Student: The target is the copper chaperone PCu(A)C from Hahella: MLNMKKLLLSALILLSSISAPAFSHGAKEGDIMVKHPWMRMVPVAGMNGAGYMTLTNMSDHQDRLVAIKGDWAKKFEIHETRDNNGMMEMQPVPEGVALPPGKTVELQPAGYHVMIMKIERQIRPGERLPVTLVFERNQQIDTFIVAQSLSGNDHEHH

The starting minibinder is: DEDEDVELSEEDEEVIKELMKKLKKMKTKADPKKVEKFLRKLFRLVNKELPPGSKMSIEAKLELGKELLIIFAYQ

Here is the predicted structure of the unmutated complex.
């Protein structure tokens, strides 16, 4: 039995909220919201680095970060670091990082991160380094990793 | 801008010593002498980056150092 109040409310919200294509259009352009992609500066070519970011899955579908691409390093891998009673253990995560529907997942130094291998040049604080994030649902996001200073002083002096 | 002009504090030396202990427990083929040299260079750069009178906490230095070990020691 359809509730008359729910039917009327659904009709109004169907016009505005289901027909609120802003949610659908926002989800189409940004099913995954990427916040604050960053890394530490790299003082010499040939070093490895680590990239971090915050990912929010804005959709109602399961997704997964499966790869990262860039042209300024030889290889990008997803790794996980665990601190087991003061012992740091790091391993590749070839399956990628699960992004459950509606959830935010952080890639951070103690946890999941992007290992960036054999970086081809010095990277200075404030540089924007292009990357493409590849997700399981065959969507890609082009963005920039922003290099930070070693001390964590992110604001630039003016 | 020369790293050799900025001394490591006694606190920095203790942080580096702790990080080298952690490196010994890691599964790595990295040369520990090269890793230590790099850590020293990077902590001198940190000291050069900091405004006069500013300091990173020991906890922050240890966290940065652990991040750097993961980066330098992965094989």
């Amino acid at each position: 039995m359809l509730n008359m109040k729910k039917l009327l409310l659904s009709a109004l919200i169907l016009l505005s909220s289901i027909s609120a294509p802003a949610f659908s259009h926002g989800a189409k352009e940004g099913d995954i919201m990427v916040k604050h992609p960053w890394m530490r500066m790299v003082p010499v070519a040939g070093m490895n680095g680590a990239g971090y970011m915050t990912l929010t899955n804005m959709s109602d579908h399961q997704d997964r970060l499966v790869a990262i691409k860039g042209d300024w390093a030889k290889k990008f891998e997803i790794h996980e670091t665990r601190d087991n009673n003061g012992m740091m253990e790091m391993q590749p995560v070839p399956e990628g990082v699960a992004l459950p529907p509606g959830k935010t997942v952080e890639l951070q130094p103690a946890g999941y991160h992007v290992m960036i291998m054999k970086i081809e040049r010095q990277i200075r604080p404030g540089e924007r380094l292009p990357v493409t994030l590849v997700f399981e649902r065959n969507q890609q996001i082009d963005t920039f990793i922003v290099a930070q200073s070693l001390s964590g002083n992110d604001h630039e002096h003016h | 801008d020369e790293d050799e002009d900025v001394e490591l504090s006694e606190e920095d030396e203790e942080v580096i010593k702790e990080l080298m202990k952690k490196l010994k427990k890691m599964k790595t083929k990295a040369d520990p002498k090269k890793v230590e040299k790099f850590l020293r260079k990077l902590f001198r750069l940190v000291n050069k980056e900091l405004p006069p009178g500013s300091k990173m906490s020991i906890e922050a230095k240890l966290e940065l150092g652990k991040e750097l070990l993961i980066i330098f020691a992965y094989q």

How do they sit together?

Tutor: The structures and outcomes here all come from computer prediction, with no experimental check. The binder docks mainly through its second and third helices. The second lies against the target's loop residues Pro43, Met47 and Ser149 to Ser151. The third, with the tail after it, crosses the target's strands, from Arg40 and Tyr52 to a methionine-rich patch around Met90. Each new design mutates the best one so far, which we call the template.

Student: What happens with phenylalanine in place of the binder's Met56?

Tutor: It is predicted to weaken binding. This loop methionine rests against the target's Ser151. The ring keeps that contact and reaches the target's Asp154, but these polar neighbours probably offer little to a rigid, oily group.

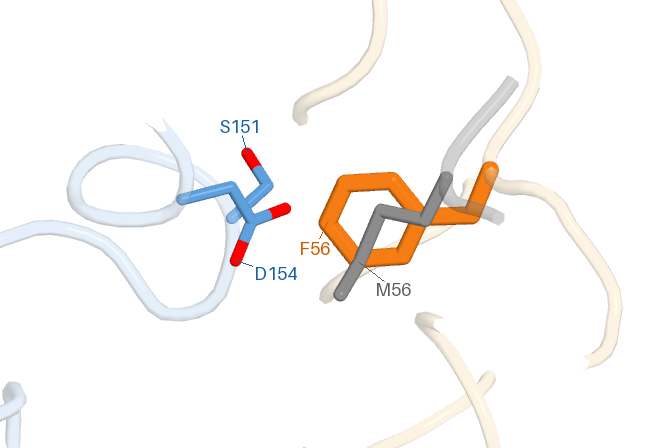
Phenylalanine in place of Met56 near the target's Ser151 and Asp154, with the old side chain gray, the new one orange and target residues blue. These views use one predicted model apiece and draw its polar contacts as dashes; the discussion ignores those that don't recur across predictions.

Student: And methionine in place of Leu64, in the third helix?

Tutor: Predicted affinity decreases. Both side chains lie against the target's Arg40. Elsewhere, the binder's Lys27 gains contact with the target's Met87, while the binder's Glu49 loses a hydrogen bond to the target's Ser151. The more flexible methionine may seat the binder a little differently.

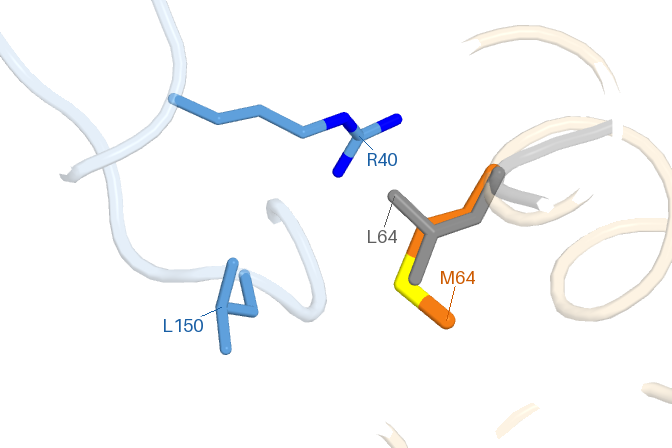
Methionine in place of Leu64, with the target's Arg40 and Leu150.

Student: What about proline in place of Leu64?

Tutor: Predicted affinity decreases sharply, and the binder can no longer be placed reliably. Proline lacks the backbone hydrogen that a helix uses for bonding, so it may distort the helix as well as removing leucine's contact with the target's Arg40.

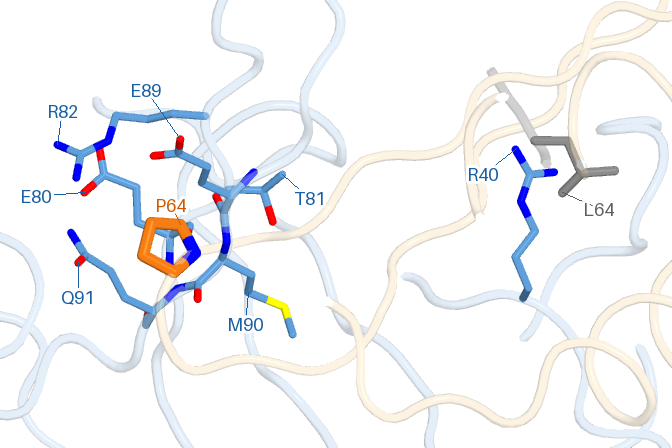
Proline in place of Leu64, laid onto the template's pose, with target residues including Arg40, Thr81 and Met90.

Student: How does tyrosine in place of Glu67 fare?

Tutor: It is predicted to weaken binding greatly, leaving the docking uncertain. From the third helix, the glutamate forms a salt bridge with the target's Arg40, hydrogen-bonds to its Tyr52 and touches its Pro109. Tyrosine is bulkier and uncharged, so it cannot supply that bridge.

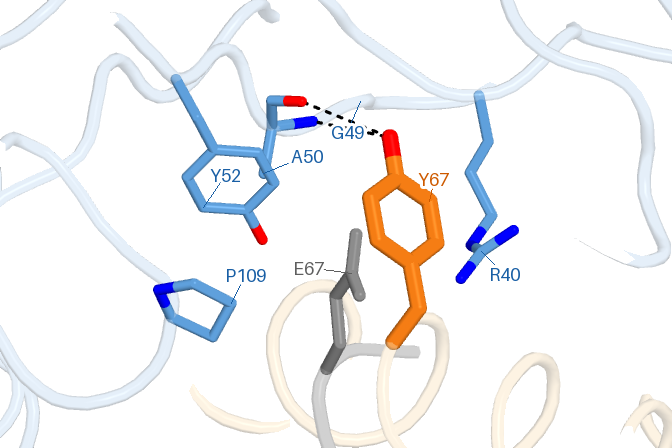
Tyrosine in place of Glu67, with the target's Arg40, Tyr52 and Pro109.

Student: Suppose we put arginine in place of Glu67 and proline in place of Tyr74.

Tutor: Predicted affinity falls steeply, and no dependable arrangement emerges. The pair removes both the salt bridge and the tail's aromatic ring, which lies on the target's His79, Met90, Met115 and Met117. This design cannot separate the two effects.

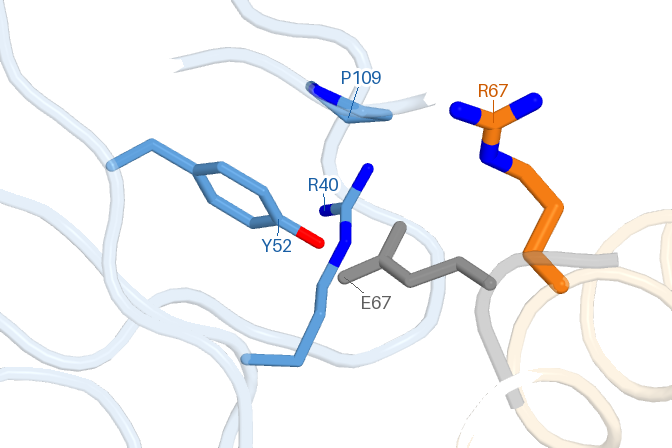
Arginine in place of Glu67, from the double mutant, with the target's Arg40, Tyr52 and Pro109.

Student: What does isoleucine in place of Val46 do?

Tutor: It is predicted to weaken binding. Either residue touches the target's Leu150 from the second helix, but the binder's Glu49 now loses its packing against the target's Ser149 and Leu150. The extra carbon may nudge helix and loop apart.

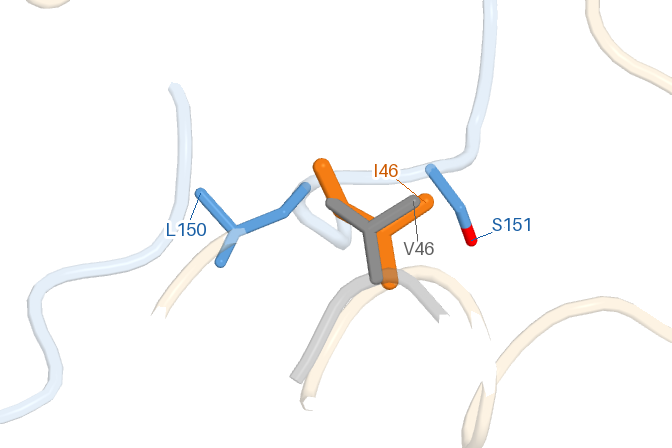
Isoleucine in place of Val46, with the target's Leu150 and Ser151.

Student: And arginine in place of Glu67 by itself?

Tutor: The decrease in predicted affinity is large, again without a trustworthy pose. So this mutation does serious damage even with the binder's Tyr74 intact. A positive charge facing the target's Arg40 plausibly turns attraction into repulsion.

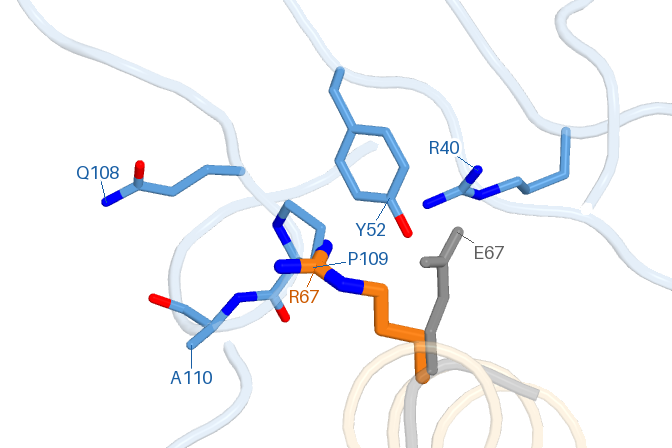
Arginine in place of Glu67, laid onto the template's pose, with the target's Arg40, Tyr52 and Pro109.

Student: What about arginine in place of Lys25, in the first helix?

Tutor: Predicted affinity is essentially unchanged, so the template stays. Lysine only grazes the target's Met87. Arginine leans on it more fully and keeps the same charge, but the added contact apparently counts for little.

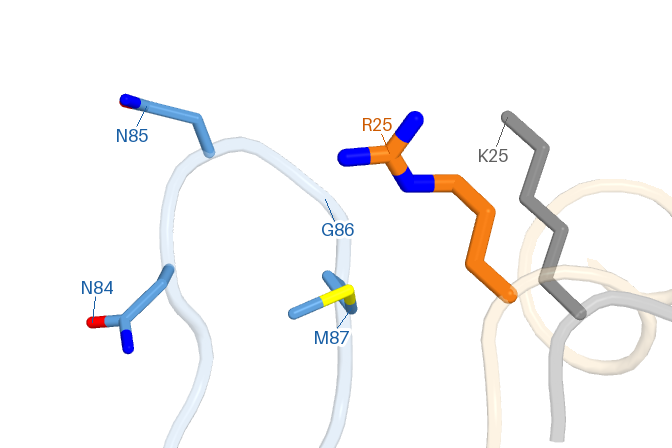
Arginine in place of Lys25, beside the target's Asn84 to Met87.

Student: How about histidine in place of Leu45, together with arginine in place of Glu67?

Tutor: Binding is predicted to weaken severely, with the binder's position unresolved. Histidine puts a polar ring where leucine meets the target's Leu150. However, the arginine alone causes a similar loss, so we cannot judge the histidine.

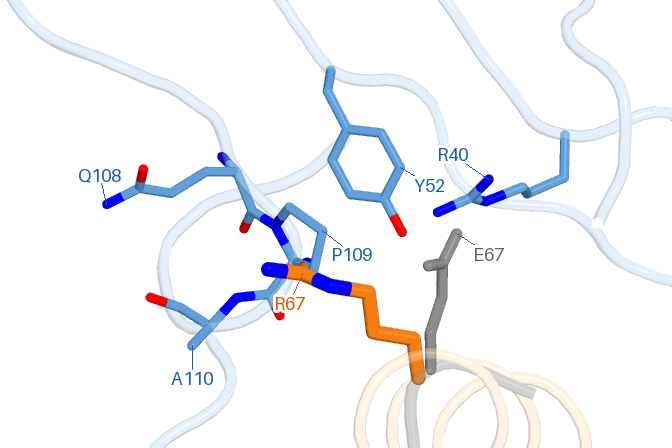
Arginine in place of Glu67, from this double mutant laid onto the template's pose, with the target's Arg40, Tyr52 and Pro109.

Student: What happens with glutamate in place of Ile70?

Tutor: Predicted affinity increases, and this becomes the template. Isoleucine, in the third helix, lies against the target's Thr81, Met88 and Met90. Glutamate instead hydrogen-bonds to the target's Thr81 and Ala110 backbone and touches its Pro109, apparently using polar partners that a hydrocarbon cannot satisfy.

The binder's Lys25 and Lys27 also gain backbone-to-backbone hydrogen bonds with the target's Met88, which may contribute. The gain comes despite the binder's Phe38 leaving the target's Met47, and the binder's Glu67 losing its bond to the target's Tyr52.

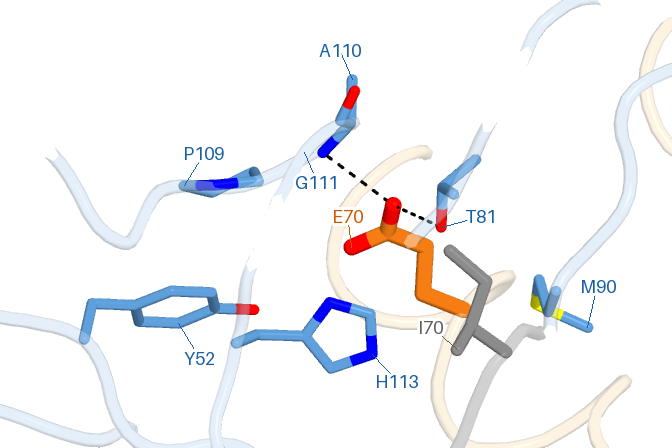
Glutamate in place of Ile70, with target residues including Thr81, Met90, Pro109 and Ala110.

Student: And isoleucine in place of Val6?

Tutor: Predicted affinity holds about level, and the mutation is not kept. Neither residue makes lasting contact with the target from this loop near the binder's beginning.

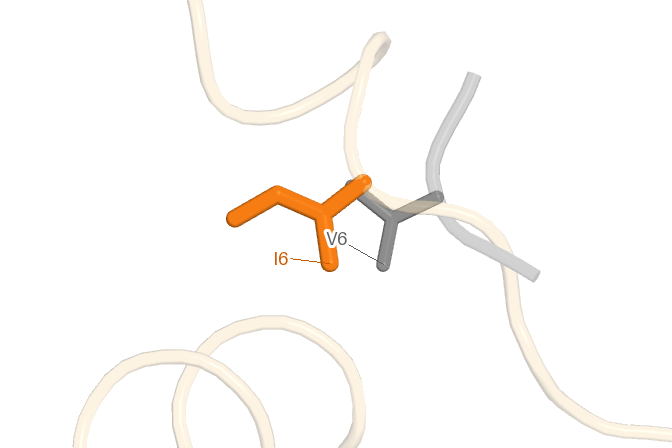
Isoleucine in place of Val6, with no target residue near enough to show.

Student: What about methionine in place of Glu67?

Tutor: It is predicted to weaken binding drastically, and the placement becomes doubtful. In this template the glutamate touches the target's Trp38 and Pro109 and still bridges to its Arg40. Methionine has a similar reach but no charge. With tyrosine and arginine also faring badly, the negative charge looks like what matters.

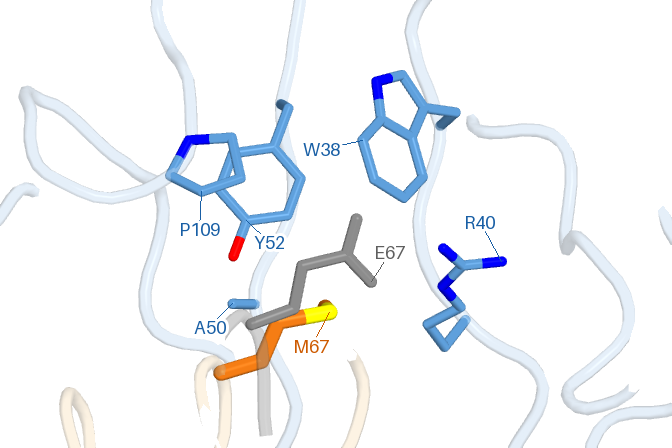
Methionine in place of Glu67, with the target's Trp38, Arg40, Tyr52 and Pro109.

Student: Suppose we combine methionine in place of Leu64 with proline in place of Ala73.

Tutor: Predicted affinity drops a long way, with no reliable docking. The leucine touches the target's Arg40 and Leu150, while the alanine just brushes its Met90. Methionine alone cost less on the earlier template, so proline may be disturbing the end of the third helix, though its effect is not isolated.

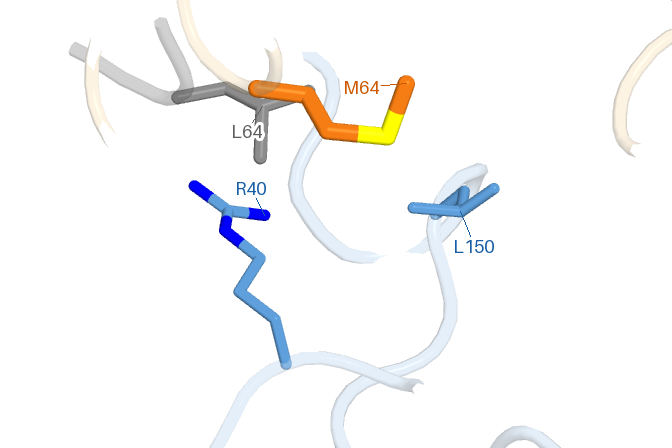
Methionine in place of Leu64, from the double mutant, with the target's Arg40 and Leu150.

Student: What does alanine in place of Leu42 do?

Tutor: It is predicted to strengthen binding, and it joins Glu70 in the template. Leucine, in the second helix, presses on the target's Pro43 and Leu150, whereas alanine hardly reaches Leu150. The contacts do not explain the gain, though a small residue that favors helices might let this one settle more comfortably.

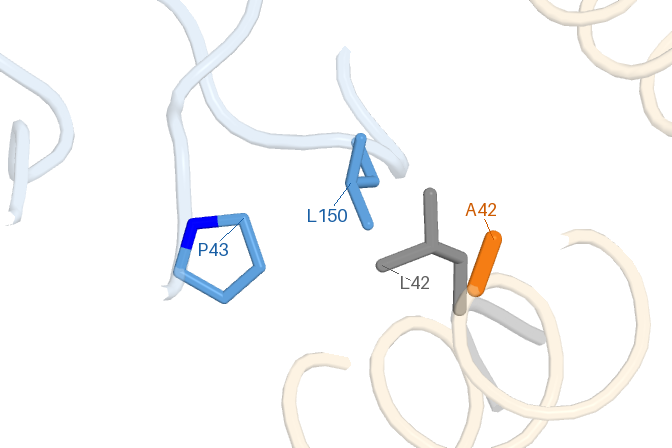
Alanine in place of Leu42, with the target's Pro43 and Leu150.

Student: How does valine in place of Glu67 fare alongside methionine in place of Tyr74?

Tutor: There is a large decrease in predicted affinity, and the pose cannot be trusted. Valine cannot form the salt bridge with the target's Arg40, and methionine removes the ring from the target's methionine patch. Either could contribute.

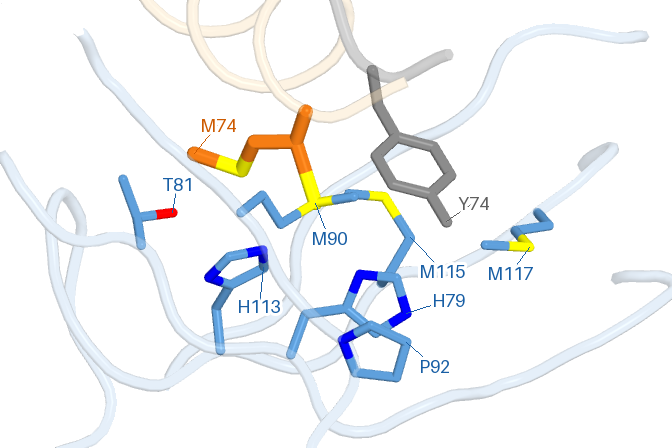
Methionine in place of Tyr74, from the double mutant, with the target's His79, Met90, Met115 and Met117.

Student: And leucine in place of Ala73?

Tutor: Binding is predicted to weaken greatly. Alanine skims the target's Met90, but leucine finds no stable contact and the binder shifts. The binder's Met26 leaves the target's Met88 and Met90, and the binder's Lys25 loses its backbone bond to that Met88. New contacts with the target's Met47, Asn48 and Tyr52 do not compensate. There may be too little room for leucine in the template's arrangement.

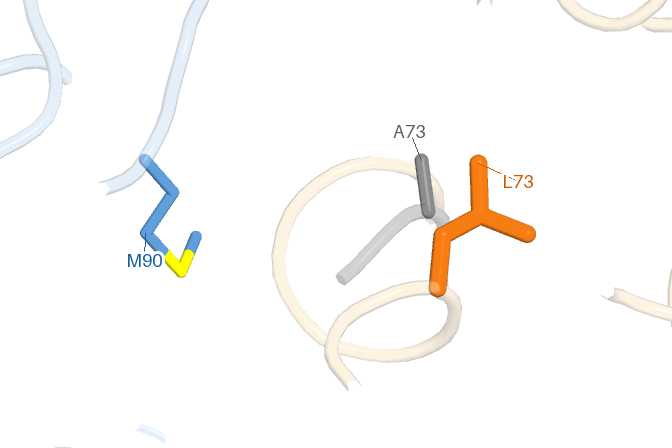
Leucine in place of Ala73, with the target's Met90.

Student: What about methionine in place of Tyr74 alone?

Tutor: Predicted affinity decreases, though less than when valine accompanies it. Methionine keeps the target's His79 and Met115 but misses its Met90 and Met117, suggesting that a broad ring covers this patch better. The binder's Phe38 regains the target's Met47, while the binder's Glu67 loses packing against the target's Arg40.

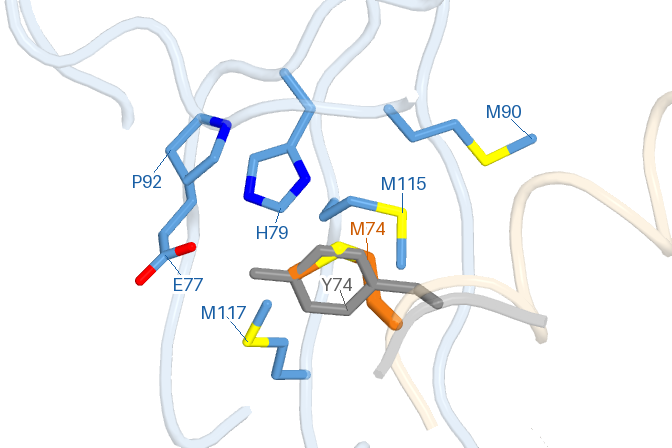
Methionine in place of Tyr74, with the target's His79, Met90, Met115 and Met117.

Student: What happens with histidine in place of Met56?

Tutor: It is predicted to weaken binding substantially. Histidine keeps the contact with the target's Ser151 and adds a hydrogen bond to its backbone, but the binder's Glu49 stops packing against the target's Ser149 and Leu150. Since phenylalanine also loses ground, a flexible chain seems to fit here better than a ring.

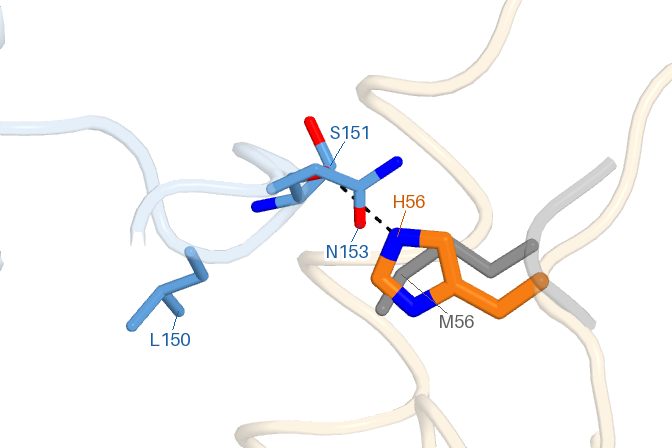
Histidine in place of Met56, with the target's Leu150, Ser151 and Asn153.

Student: And tyrosine in place of Met26, with isoleucine in place of Leu45?

Tutor: Predicted affinity increases, and both enter the template. From its loop, tyrosine covers the target's Met88 and Met90 as methionine did, and aromatic rings often pair well with sulfur. Isoleucine keeps leucine's contacts with the target's Pro43 and Leu150 and adds its Met41. Meanwhile, the binder's Glu70 trades packing on the target's Thr81 and Met90 for its His113. Neither mutation appears alone, so the credit cannot be divided.

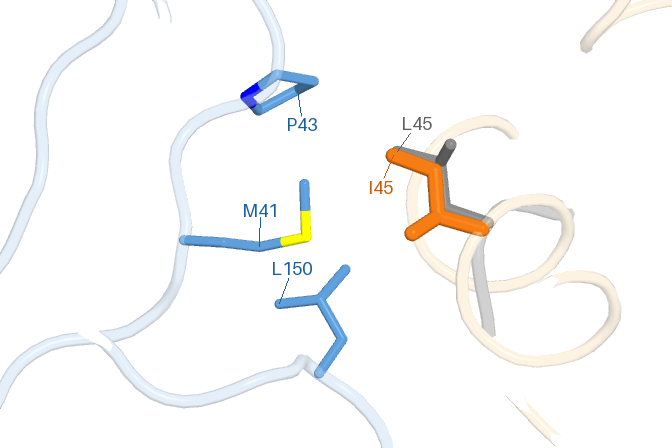
Isoleucine in place of Leu45, from the double mutant, with the target's Met41, Pro43 and Leu150.

Student: Which design is best overall?

Tutor: That one, carrying Tyr26, Ala42, Ile45 and Glu70. Its interface is modelled with confidence, and it is predicted to bind far more strongly than the starting design.

Its sequence is: DEDEDVELSEEDEEVIKELMKKLKKYKTKADPKKVEKFLRKAFRIVNKELPPGSKMSIEAKLELGKELLEIFAYQ

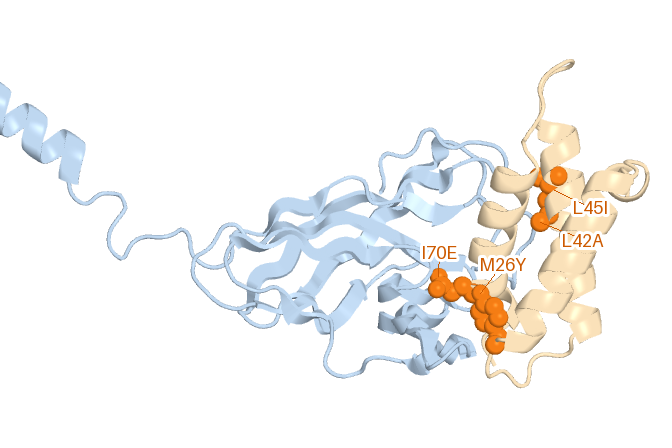
The final complex, with the target pale blue, the binder pale orange and the side chains that differ from the start as orange spheres.

Student: So what does this target want from a binder?

Tutor: The predictions favor two glutamates on the binder's third helix. Glu67 pairs with the target's Arg40, and Glu70 hydrogen-bonds to the target's Tyr52, Thr81 and Ala110 backbone. Nearby, the binder's Leu64 lies on the target's Arg40 and Leu150, while its Ile71 and Phe72 cover the target's Met47 to Ala50, although those two are never varied.

On the target's methionine patch, they favor an aromatic ring at binder position 74, plus backbone bonds from the binder's Lys25 and Lys27 to the target's Met88. Around the target's Leu150, they favor modest hydrophobic side chains: the binder's Ala42, Val46 and Ile45, the last supported only together with Tyr26. The binder's Glu49, also never varied, adds hydrogen bonds to that loop.

In the binder, the predictions argue against losing the negative charge at 67, putting proline in the third helix, adding bulk at 46 or 73, and placing a ring at 56.